# Substitutions in a nanobody against transcription termination factor NusG

The target is the transcription termination factor NusG from Thermoanaerobacterium, possibly a single domain of it.

Target sequence: MEKWYAVQTFTNQEEKVREKLIKLGIINVAIPTTTEIITKNGKEKIKTIKKYPNYVFFKAEMTAQNWHKIKNIQEVMWFTNVDAIPAPLTNEEVLRLQLEENLKRT

Starting nanobody sequence: EVQLVESGGGLVQAGGSLRLFCAASGFPVETRLMAWLRQAPGKRREWVALIDIVGRTYYADSVKDRFTISRDNAKNTVSLQMNSLKPEDTAIYFCARGAGPNADLWGQGTQVTVSS

Backbone model:
């Protein structure tokens, strides 16, 4: 049974973490983006930005072995207690973050 | 302008309580990891509490069960409720966006002094 998880990354390392998760066999990985409209010299430009900087979301069946591999990704940042398996996101969190929608777009 | 402004510091007796506030401008607090840190005189700055984008909270062992970080998305604020204060909690308390090497925005700090 796969559930959604979040990991924090160092700044600008989200895509590297996605690549490494895919190499571990985790194929459902989301890095949510949004658009900003900016004005430069009187012209509007559309810019794509990360909606949640420093976060990568993924679906996995979390085992102690998978967790060990994920926490040892160099670009994944942990603050304390790196040995604890993280809790999965709730269904409400998944909906609020629009994670299933972000998978379809990728 | 993107900024963080702390308030709510002061002098309090040991065993007392204070609530700190961090007002953010220029970005929604719910899209970023937010943190409280503190620095006592002559010591390194240390993290105190974190709140992530899904509202999960994390605490340093020294403050666990005494301090509570919370976020008010409508007011765009982060707060720190500090209970059972001890003299060793005396420090300048800082609000930050991000943690560790990811921290990219800081407030000016608010002084908390706990007398014995």
């Amino acid at each position: 049974m796969e559930k959604w998880y979040a990991v924090q990354t160092f700044t600008n390392q989200e895509e590297k973490v996605r690549e490494k998760l895919i190499k571990l066999g985790i194929i459902n990985v989301a890095i949510p983006t949004t658009t900003e409209i900016i004005t430069k010299n009187g012209k509007e430009k559309i810019k794509t930005i990360k909606k949640y900087p420093n976060y990568v979301f993924f679906k996995a069946e979390m085992t102690a072995q998978n967790w060990h591999k994920i926490k040892n990704i160099q670009e994944v940042m942990w603050f304390t207690n790196v040995d604890a398996i993280p809790a999965p996101l709730t269904n409400e969190e998944v909906l609020r973050l629009q994670l299933e929608e972000n998978l379809k777009r990728t | 302008e993107v900024q963080l402004v702390e308030s709510g510091g002061g002098l309090v007796q040991a065993g007392g309580s204070l609530r700190l506030f961090c007002a953010a401008s220029g970005f929604p607090v719910e899209t970023r990891l937010m943190a409280w840190l503190r620095q006592a005189p002559g010591k390194r700055r240390e993290w105190v509490a974190l709140i992530d984008i899904v509202g999960r909270t994390y605490y340093a062992d020294s403050v666990k069960d005494r301090f509570t970080i919370s976020r008010d998305n409508a007011k765009n604020t982060v707060s720190l409720q500090m209970n059972s204060l001890k003299p060793e909690d005396t420090a300048i308390y800082f609000c930050a966006r991000g943690a560790g090497p990811n921290a990219d925005l800081w407030g000016q700090g608010t002084q908390v002094t706990v007398s014995s």

All structures and outcomes described here are computed, not measured: each effect comes from comparing the interface scores that a structure prediction model gave to the designs.

## R56->I

The starting nanobody was the first parent. Its R56, in CDR2, hydrogen-bonded to the backbone of target residues A87 and P88 and formed a salt bridge with target E93. The candidate replaced this long, charged side chain with isoleucine.

The candidate ranked lower, so R56 stayed. In the model, I56 made no lasting contact with the target. Isoleucine can neither pair with an acidic residue nor hydrogen-bond through its side chain, which probably explains the predicted loss.

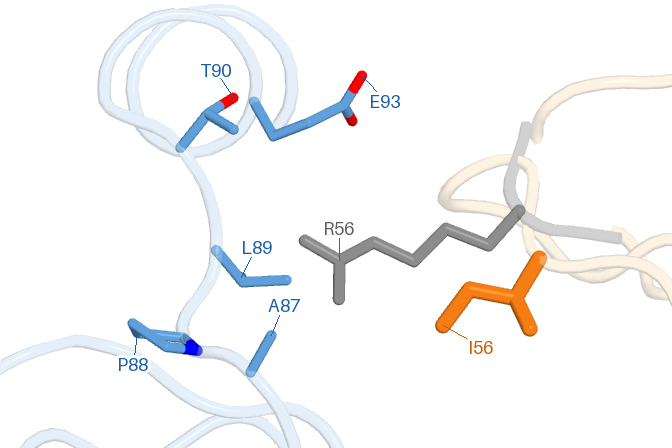
R56->I near target residues A87, P88, L89, T90 and E93, with the old side chain in gray, the new one in orange and the target in blue. In every panel, a dashed line is a polar contact in that particular model; the text follows the consensus of the predictions, so the two can differ.

## I53->T

I53, also in CDR2, lay against target residues Y52, Y55 and F57, a largely aromatic patch. Threonine is smaller and more polar.

Predicted affinity decreased by a large margin, and the parent was unchanged. The model did not place the candidate reliably, so no new contacts can be read from it. A likely reason is that threonine offers less apolar surface to the aromatic rings.

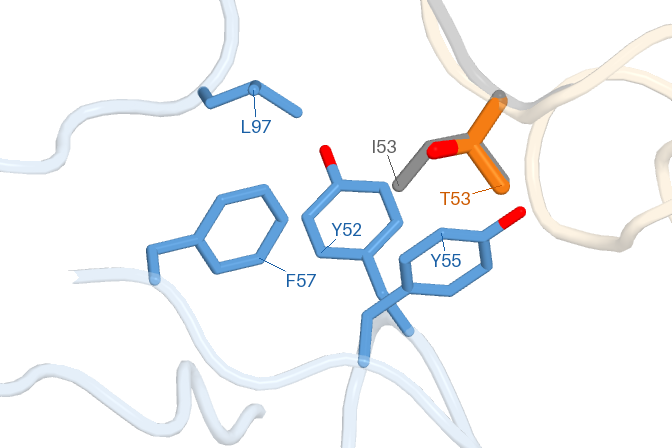
I53->T, with the candidate laid onto the parent's pose, near target residues Y52, Y55, F57 and L97.

## D52->Y

D52 is a CDR2 residue that made only slight contact with target Y55. The substitution exchanged a small acidic side chain for a large aromatic one.

This candidate was expected to be a much weaker binder, and D52 was kept. Y52 reached more of the target, touching Q8, Y55 and F79, but each contact was slight. The contacts do not explain so large a drop; the added bulk or the lost negative charge may have contributed.

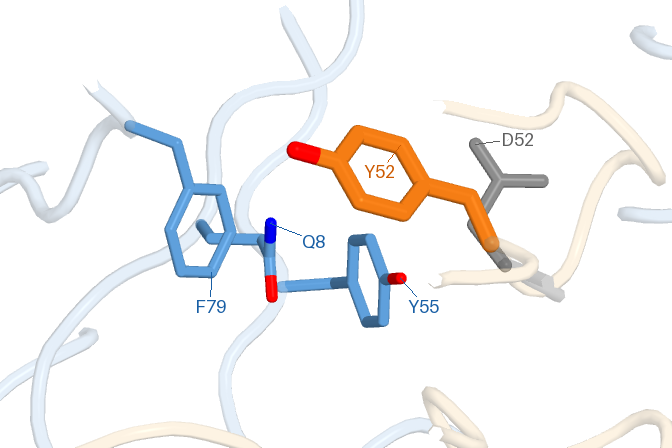
D52->Y near target residues Q8, Y55 and F79.

## A99->I

A99, in CDR3, rested its small side chain on target F79. Isoleucine keeps the apolar character and adds size.

The candidate was predicted to bind more tightly and became the new parent, carrying I99 forward. I99 still sat against F79, and the backbone of V54 in CDR2 gained a hydrogen bond to target R96. The larger apolar surface facing F79 is the probable source of the gain.

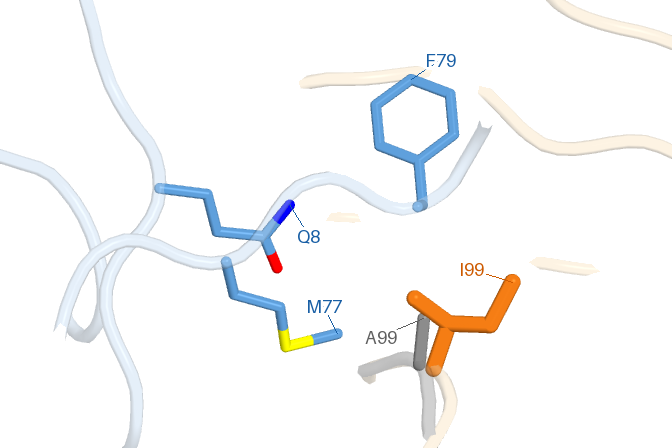
A99->I near target residues Q8, M77 and F79.

## L50->I with R56->S

Two CDR2 positions changed together. L50 lay against target F79, while R56 still held the backbone of A87 and P88 and the charge of E93. Isoleucine is a close relative of leucine; serine is short and uncharged.

The pair ranked lower than the parent, and neither substitution was kept. I50 preserved the contact with F79, but S56 had no lasting contact with the target. Elsewhere, L33 came to rest on F79 and V54 on L89, and the backbone hydrogen bond to R96 passed from V54 to I53. Losing the arginine's charge is a plausible cause, although the two substitutions were not separated.

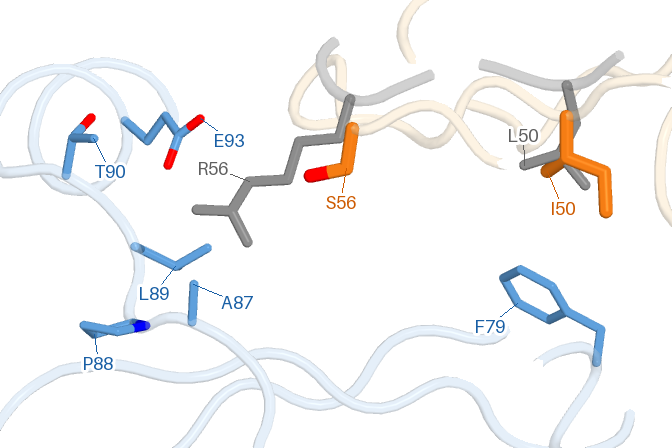
L50->I and R56->S near target residues F79, A87, P88, L89, T90 and E93.

## L33->W with L50->F

L33, in CDR1, made slight contact with target Q8 and Y55, and L50 lay against F79. Both leucines were replaced by larger aromatic residues.

The result was a large predicted loss, and both leucines stayed. Yet W33 hydrogen-bonded to Q8 and Y55 and packed against them, F50 kept its contact with F79, and I99 now met Q8. The V54 backbone bond to R96 disappeared. These contacts do not account for the drop; crowding from two bulky rings is possible, but not shown.

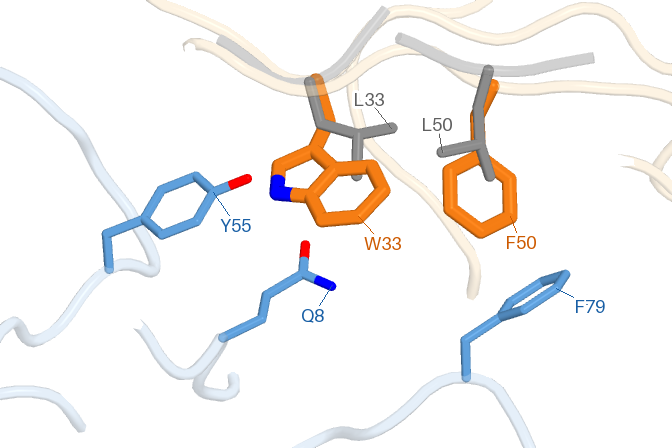
L33->W and L50->F near target residues Q8, Y55 and F79.

## P101->L

P101, in CDR3, touched target F10 and M77, both apolar. Leucine is also apolar, but more flexible.

Predicted affinity decreased, and P101 remained in the parent. L101 kept its contact with F10 but no longer met M77. That lost contact may matter, though it does not by itself establish why leucine was less suitable.

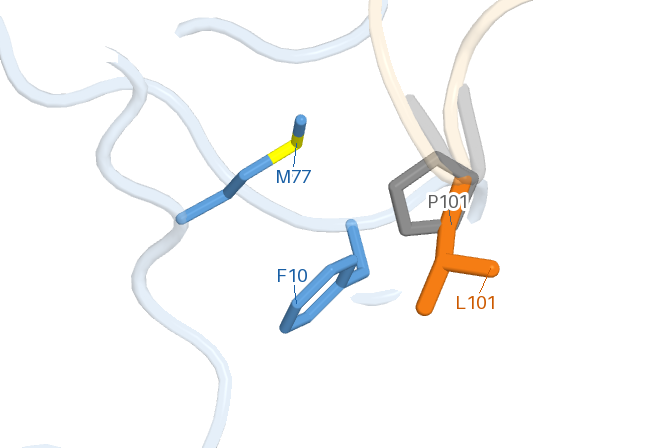
P101->L near target residues F10 and M77.

## I99->G

This substitution returned to position 99 in CDR3, where the parent's I99 covered target F79. Glycine has no side chain to offer.

The candidate was expected to be a far weaker binder, so I99 was retained. G99 only grazed M77. T31 lost its contact with Y52, P101 its contact with M77, and V54 its backbone bond to R96. New contacts from L33 to Q8 and D52 to Y55, plus a backbone hydrogen bond from I53 to Y55, did not make up for this. The missing apolar side chain is the likeliest cause.

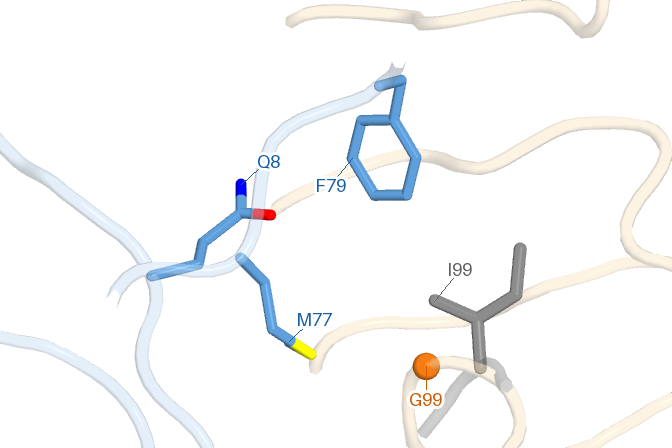
I99->G near target residues Q8, M77 and F79.

## L33->S with L50->D and N102->Y

Three positions changed at once. L33 lightly touched target Q8 and Y55, and L50 covered F79. N102, in CDR3, hydrogen-bonded to T11 and to the backbone of T9 and T11, and also lay against F10, N54 and M77.

The candidate ranked far lower, and none of the three was carried forward. S33 hydrogen-bonded to Q8 and Y55, but D50 scarcely met F79. Y102 kept F10 and M77 while losing every hydrogen bond N102 had made, and P101 lost both of its contacts. A charged residue facing F79 and the missing hydrogen bonds are both reasonable suspects, but their shares cannot be divided.

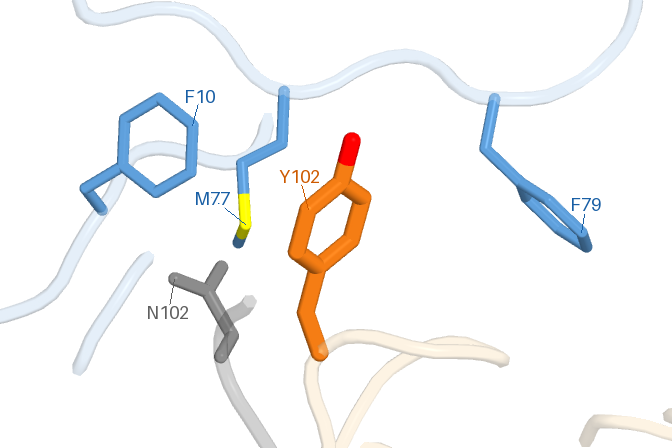
N102->Y, with the parent binder laid onto the candidate's pose, near target residues F10, M77 and F79.

## D52->Y with I53->M and N102->Q

D52 made slight contact with target Y55, I53 covered Y52, Y55 and F57, and N102 held T9 and T11 through hydrogen bonds. The replacements were a large aromatic residue, a flexible apolar one and a longer relative of asparagine.

A large predicted loss followed, and the parent did not change. The model gave no trustworthy placement, so the new side chains' contacts are unknown. Glutamine retains asparagine's amide group but is longer, which might disturb its fit; the other two substitutions could equally be responsible.

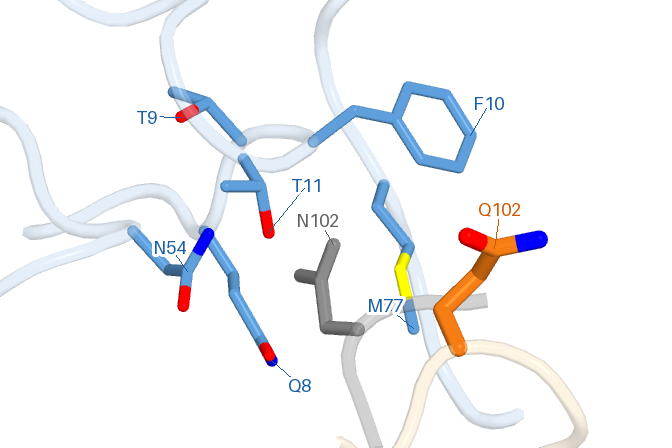
N102->Q, with the candidate laid onto the parent's pose, near target residues Q8, T9, F10, T11, N54 and M77.

## T31->F with R56->W and N102->I

T31, in CDR1, rested on target Y52. R56 supplied the salt bridge to E93 and hydrogen bonds to the backbone of A87 and P88, and N102 supplied those to T9 and T11. All three polar residues were exchanged for more apolar ones.

The candidate was predicted to bind much more weakly, and all three original residues stayed. Its pose was too uncertain to show what replaced the old contacts. Tryptophan cannot form the arginine's salt bridge, and isoleucine has no side-chain hydrogen bonds to give, so lost polar contacts are a probable factor.

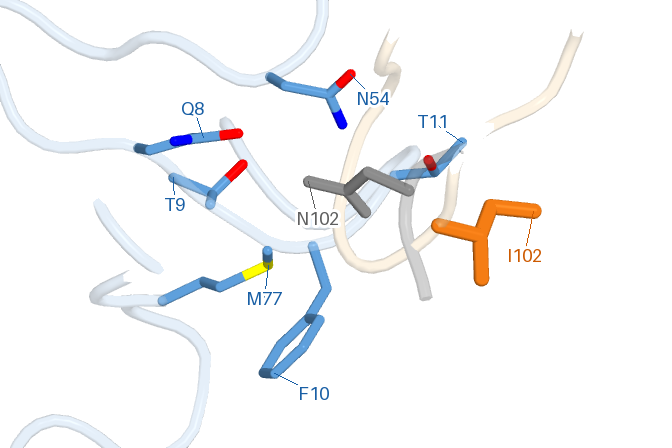
N102->I, with the candidate laid onto the parent's pose, near target residues Q8, T9, F10, T11, N54 and M77.

## T31->G with I53->F and N102->S

The same contacts were at stake at T31 and N102, along with I53's apolar contacts to target Y52, Y55 and F57. Here glycine removed a side chain, phenylalanine enlarged one, and serine shortened another while keeping it polar.

Predicted affinity again fell sharply, leaving the parent as it was. The model did not settle on a dependable arrangement. Serine may be too short to replace asparagine's contacts, but this combination cannot show which substitution did the damage.

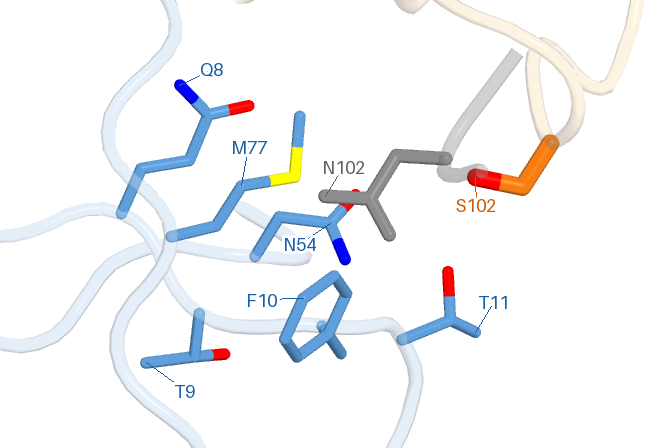
N102->S, with the candidate laid onto the parent's pose, near target residues Q8, T9, F10, T11, N54 and M77.

## V54->F

V54, in CDR2, touched target E93, and its backbone hydrogen-bonded to R96. Phenylalanine offers a much larger apolar surface.

The candidate ranked level with the parent, so V54 was kept. F54 spread over A6, F57, L89, E93 and L97, but the backbone bond to R96 was lost, as was R56's hydrogen bond to the backbone of P88. New apolar contact may have been offset by these losses.

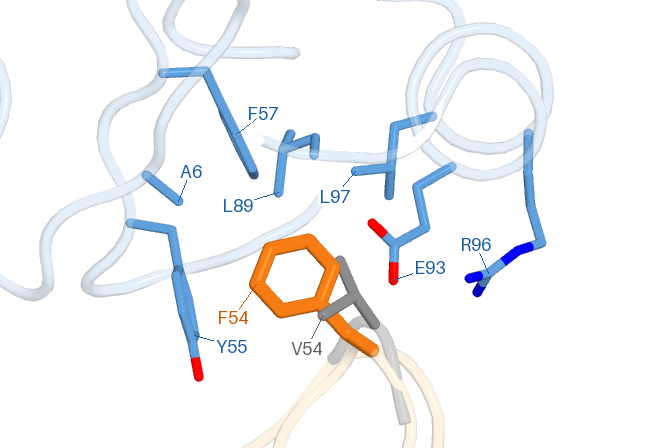
V54->F near target residues A6, Y55, F57, L89, E93, R96 and L97.

## G98->N with P101->R

Both positions are in CDR3. G98 had no lasting contact with the target, while P101 touched F10 and M77. The candidate introduced a polar side chain at the first and a long, positively charged one at the second.

It was expected to be a stronger binder and became the new parent, with N98 and R101 carried forward. N98 hydrogen-bonded to target N54, and R101 kept F10 but not M77. Y58 gained a contact with T80, while N102 gave up its contact with N54. The new hydrogen bond is a plausible contributor, but the two substitutions were not tested apart.

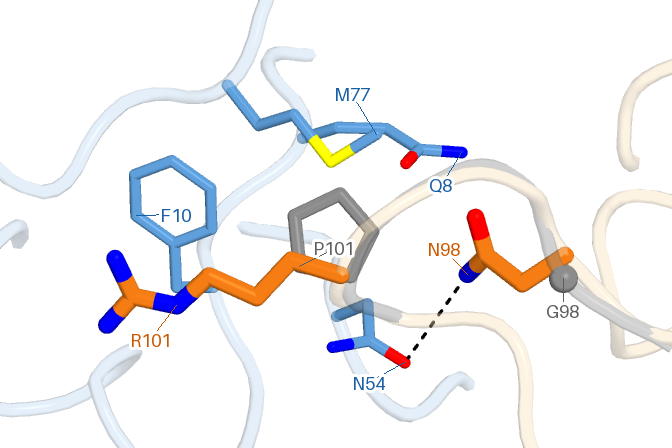
G98->N and P101->R near target residues Q8, F10, N54 and M77.

## I99->Y with R101->I

In this parent, I99 lay against target M77 and F79, and R101 against F10. Tyrosine brought an aromatic ring and a hydroxyl group to position 99; isoleucine removed the charge at 101.

The candidate ranked lower, and I99 and R101 both stayed. Y99 still met M77 and F79, and I101 still met F10. With the listed contacts preserved, they do not explain the predicted loss, nor do they show which substitution caused it.

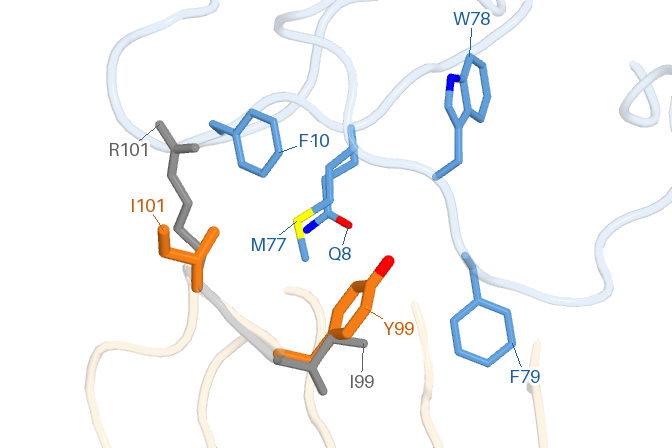
I99->Y and R101->I near target residues Q8, F10, M77, W78 and F79.

## D52->E with V54->F and Y59->H

Three CDR2 positions changed. D52 made slight contact with target Y55, V54 touched E93, and Y59 had no lasting contact. Glutamate keeps the negative charge of aspartate on a longer side chain.

This candidate was predicted to bind more tightly, and all three substitutions were carried forward. E52 hydrogen-bonded to Q8, Y55 and T80 and packed against Y55, W78 and T80. F54 covered Y55, T80, L89, E93 and L97, while H59 remained without lasting contact. L33 and L50 now met W78, L50 leaving F79, and R56 gained T80; I53 lost F57 and Y58 lost T80. Glutamate's greater reach probably helped, though the gain belongs to the combination.

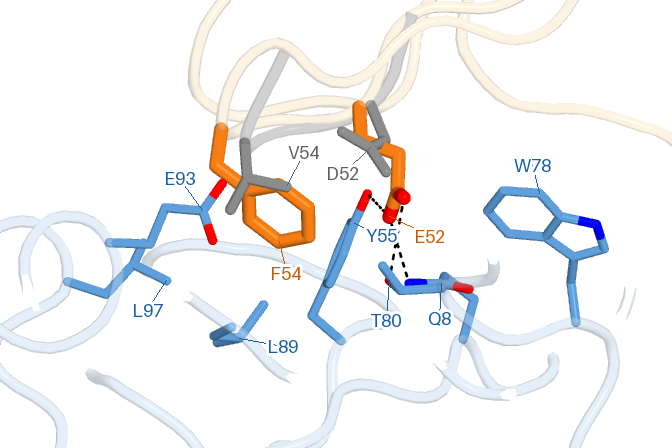
D52->E and V54->F near target residues Q8, Y55, W78, T80, L89, E93 and L97.

## The resulting design

This last candidate was the best overall, with a large predicted gain over the starting nanobody. It carries D52->E, V54->F, Y59->H, G98->N, A99->I and P101->R.

Final nanobody sequence: EVQLVESGGGLVQAGGSLRLFCAASGFPVETRLMAWLRQAPGKRREWVALIEIFGRTYHADSVKDRFTISRDNAKNTVSLQMNSLKPEDTAIYFCARNIGRNADLWGQGTQVTVSS

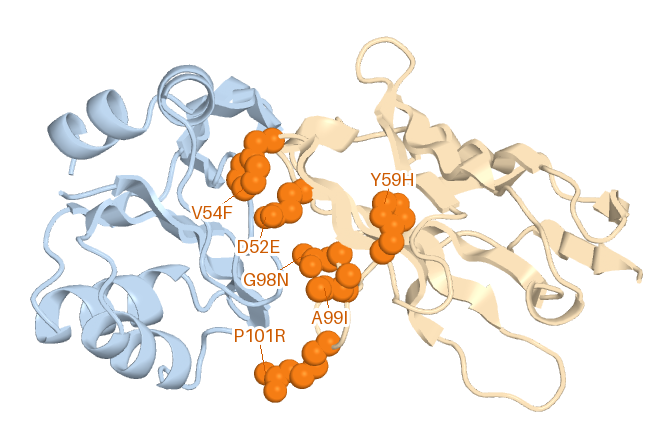
The whole final complex, with the target in pale blue, the binder in pale orange and the side chains that differ from the start shown as orange spheres.

## What this target favors in a binder

The predictions favor apolar side chains over the target's aromatic and apolar strand surface, framed by a few well-placed polar ones. Position 99 gives the clearest lesson: isoleucine outranked alanine, and glycine was far worse. Tyrosine there also ranked lower, but alongside a change at 101. Isoleucine at 53 suits the patch around Y52 and Y55; threonine alone was strongly unfavorable, while methionine and phenylalanine were tried only in combinations. Leucines at 33 and 50 are sensible to keep, although their replacements were never isolated.

Position 56 calls for arginine, which can pair with E93 and hydrogen-bond to nearby backbone. Isoleucine alone ranked lower, as did combinations containing serine or tryptophan. Asparagine at 102 appears similarly valuable for its hydrogen bonds to T9 and T11: tyrosine, glutamine, isoleucine and serine all appeared in much weaker predicted binders, but always with other changes.

At 52, an acidic residue is favored and tyrosine is best avoided. Glutamate looks promising, but it arrived with F54 and H59. Phenylalanine at 54 made no clear difference alone, so its value may depend on its neighbors. Asparagine at 98 and arginine at 101 succeeded as a pair, leaving their separate worth open; leucine at 101 was unfavorable by itself.

The main things to avoid are stripping apolar bulk from 53 or 99, removing the charge at 56, and assuming that more contacts mean tighter predicted binding. The tryptophan and phenylalanine pair at 33 and 50 gained contacts and still ranked far lower.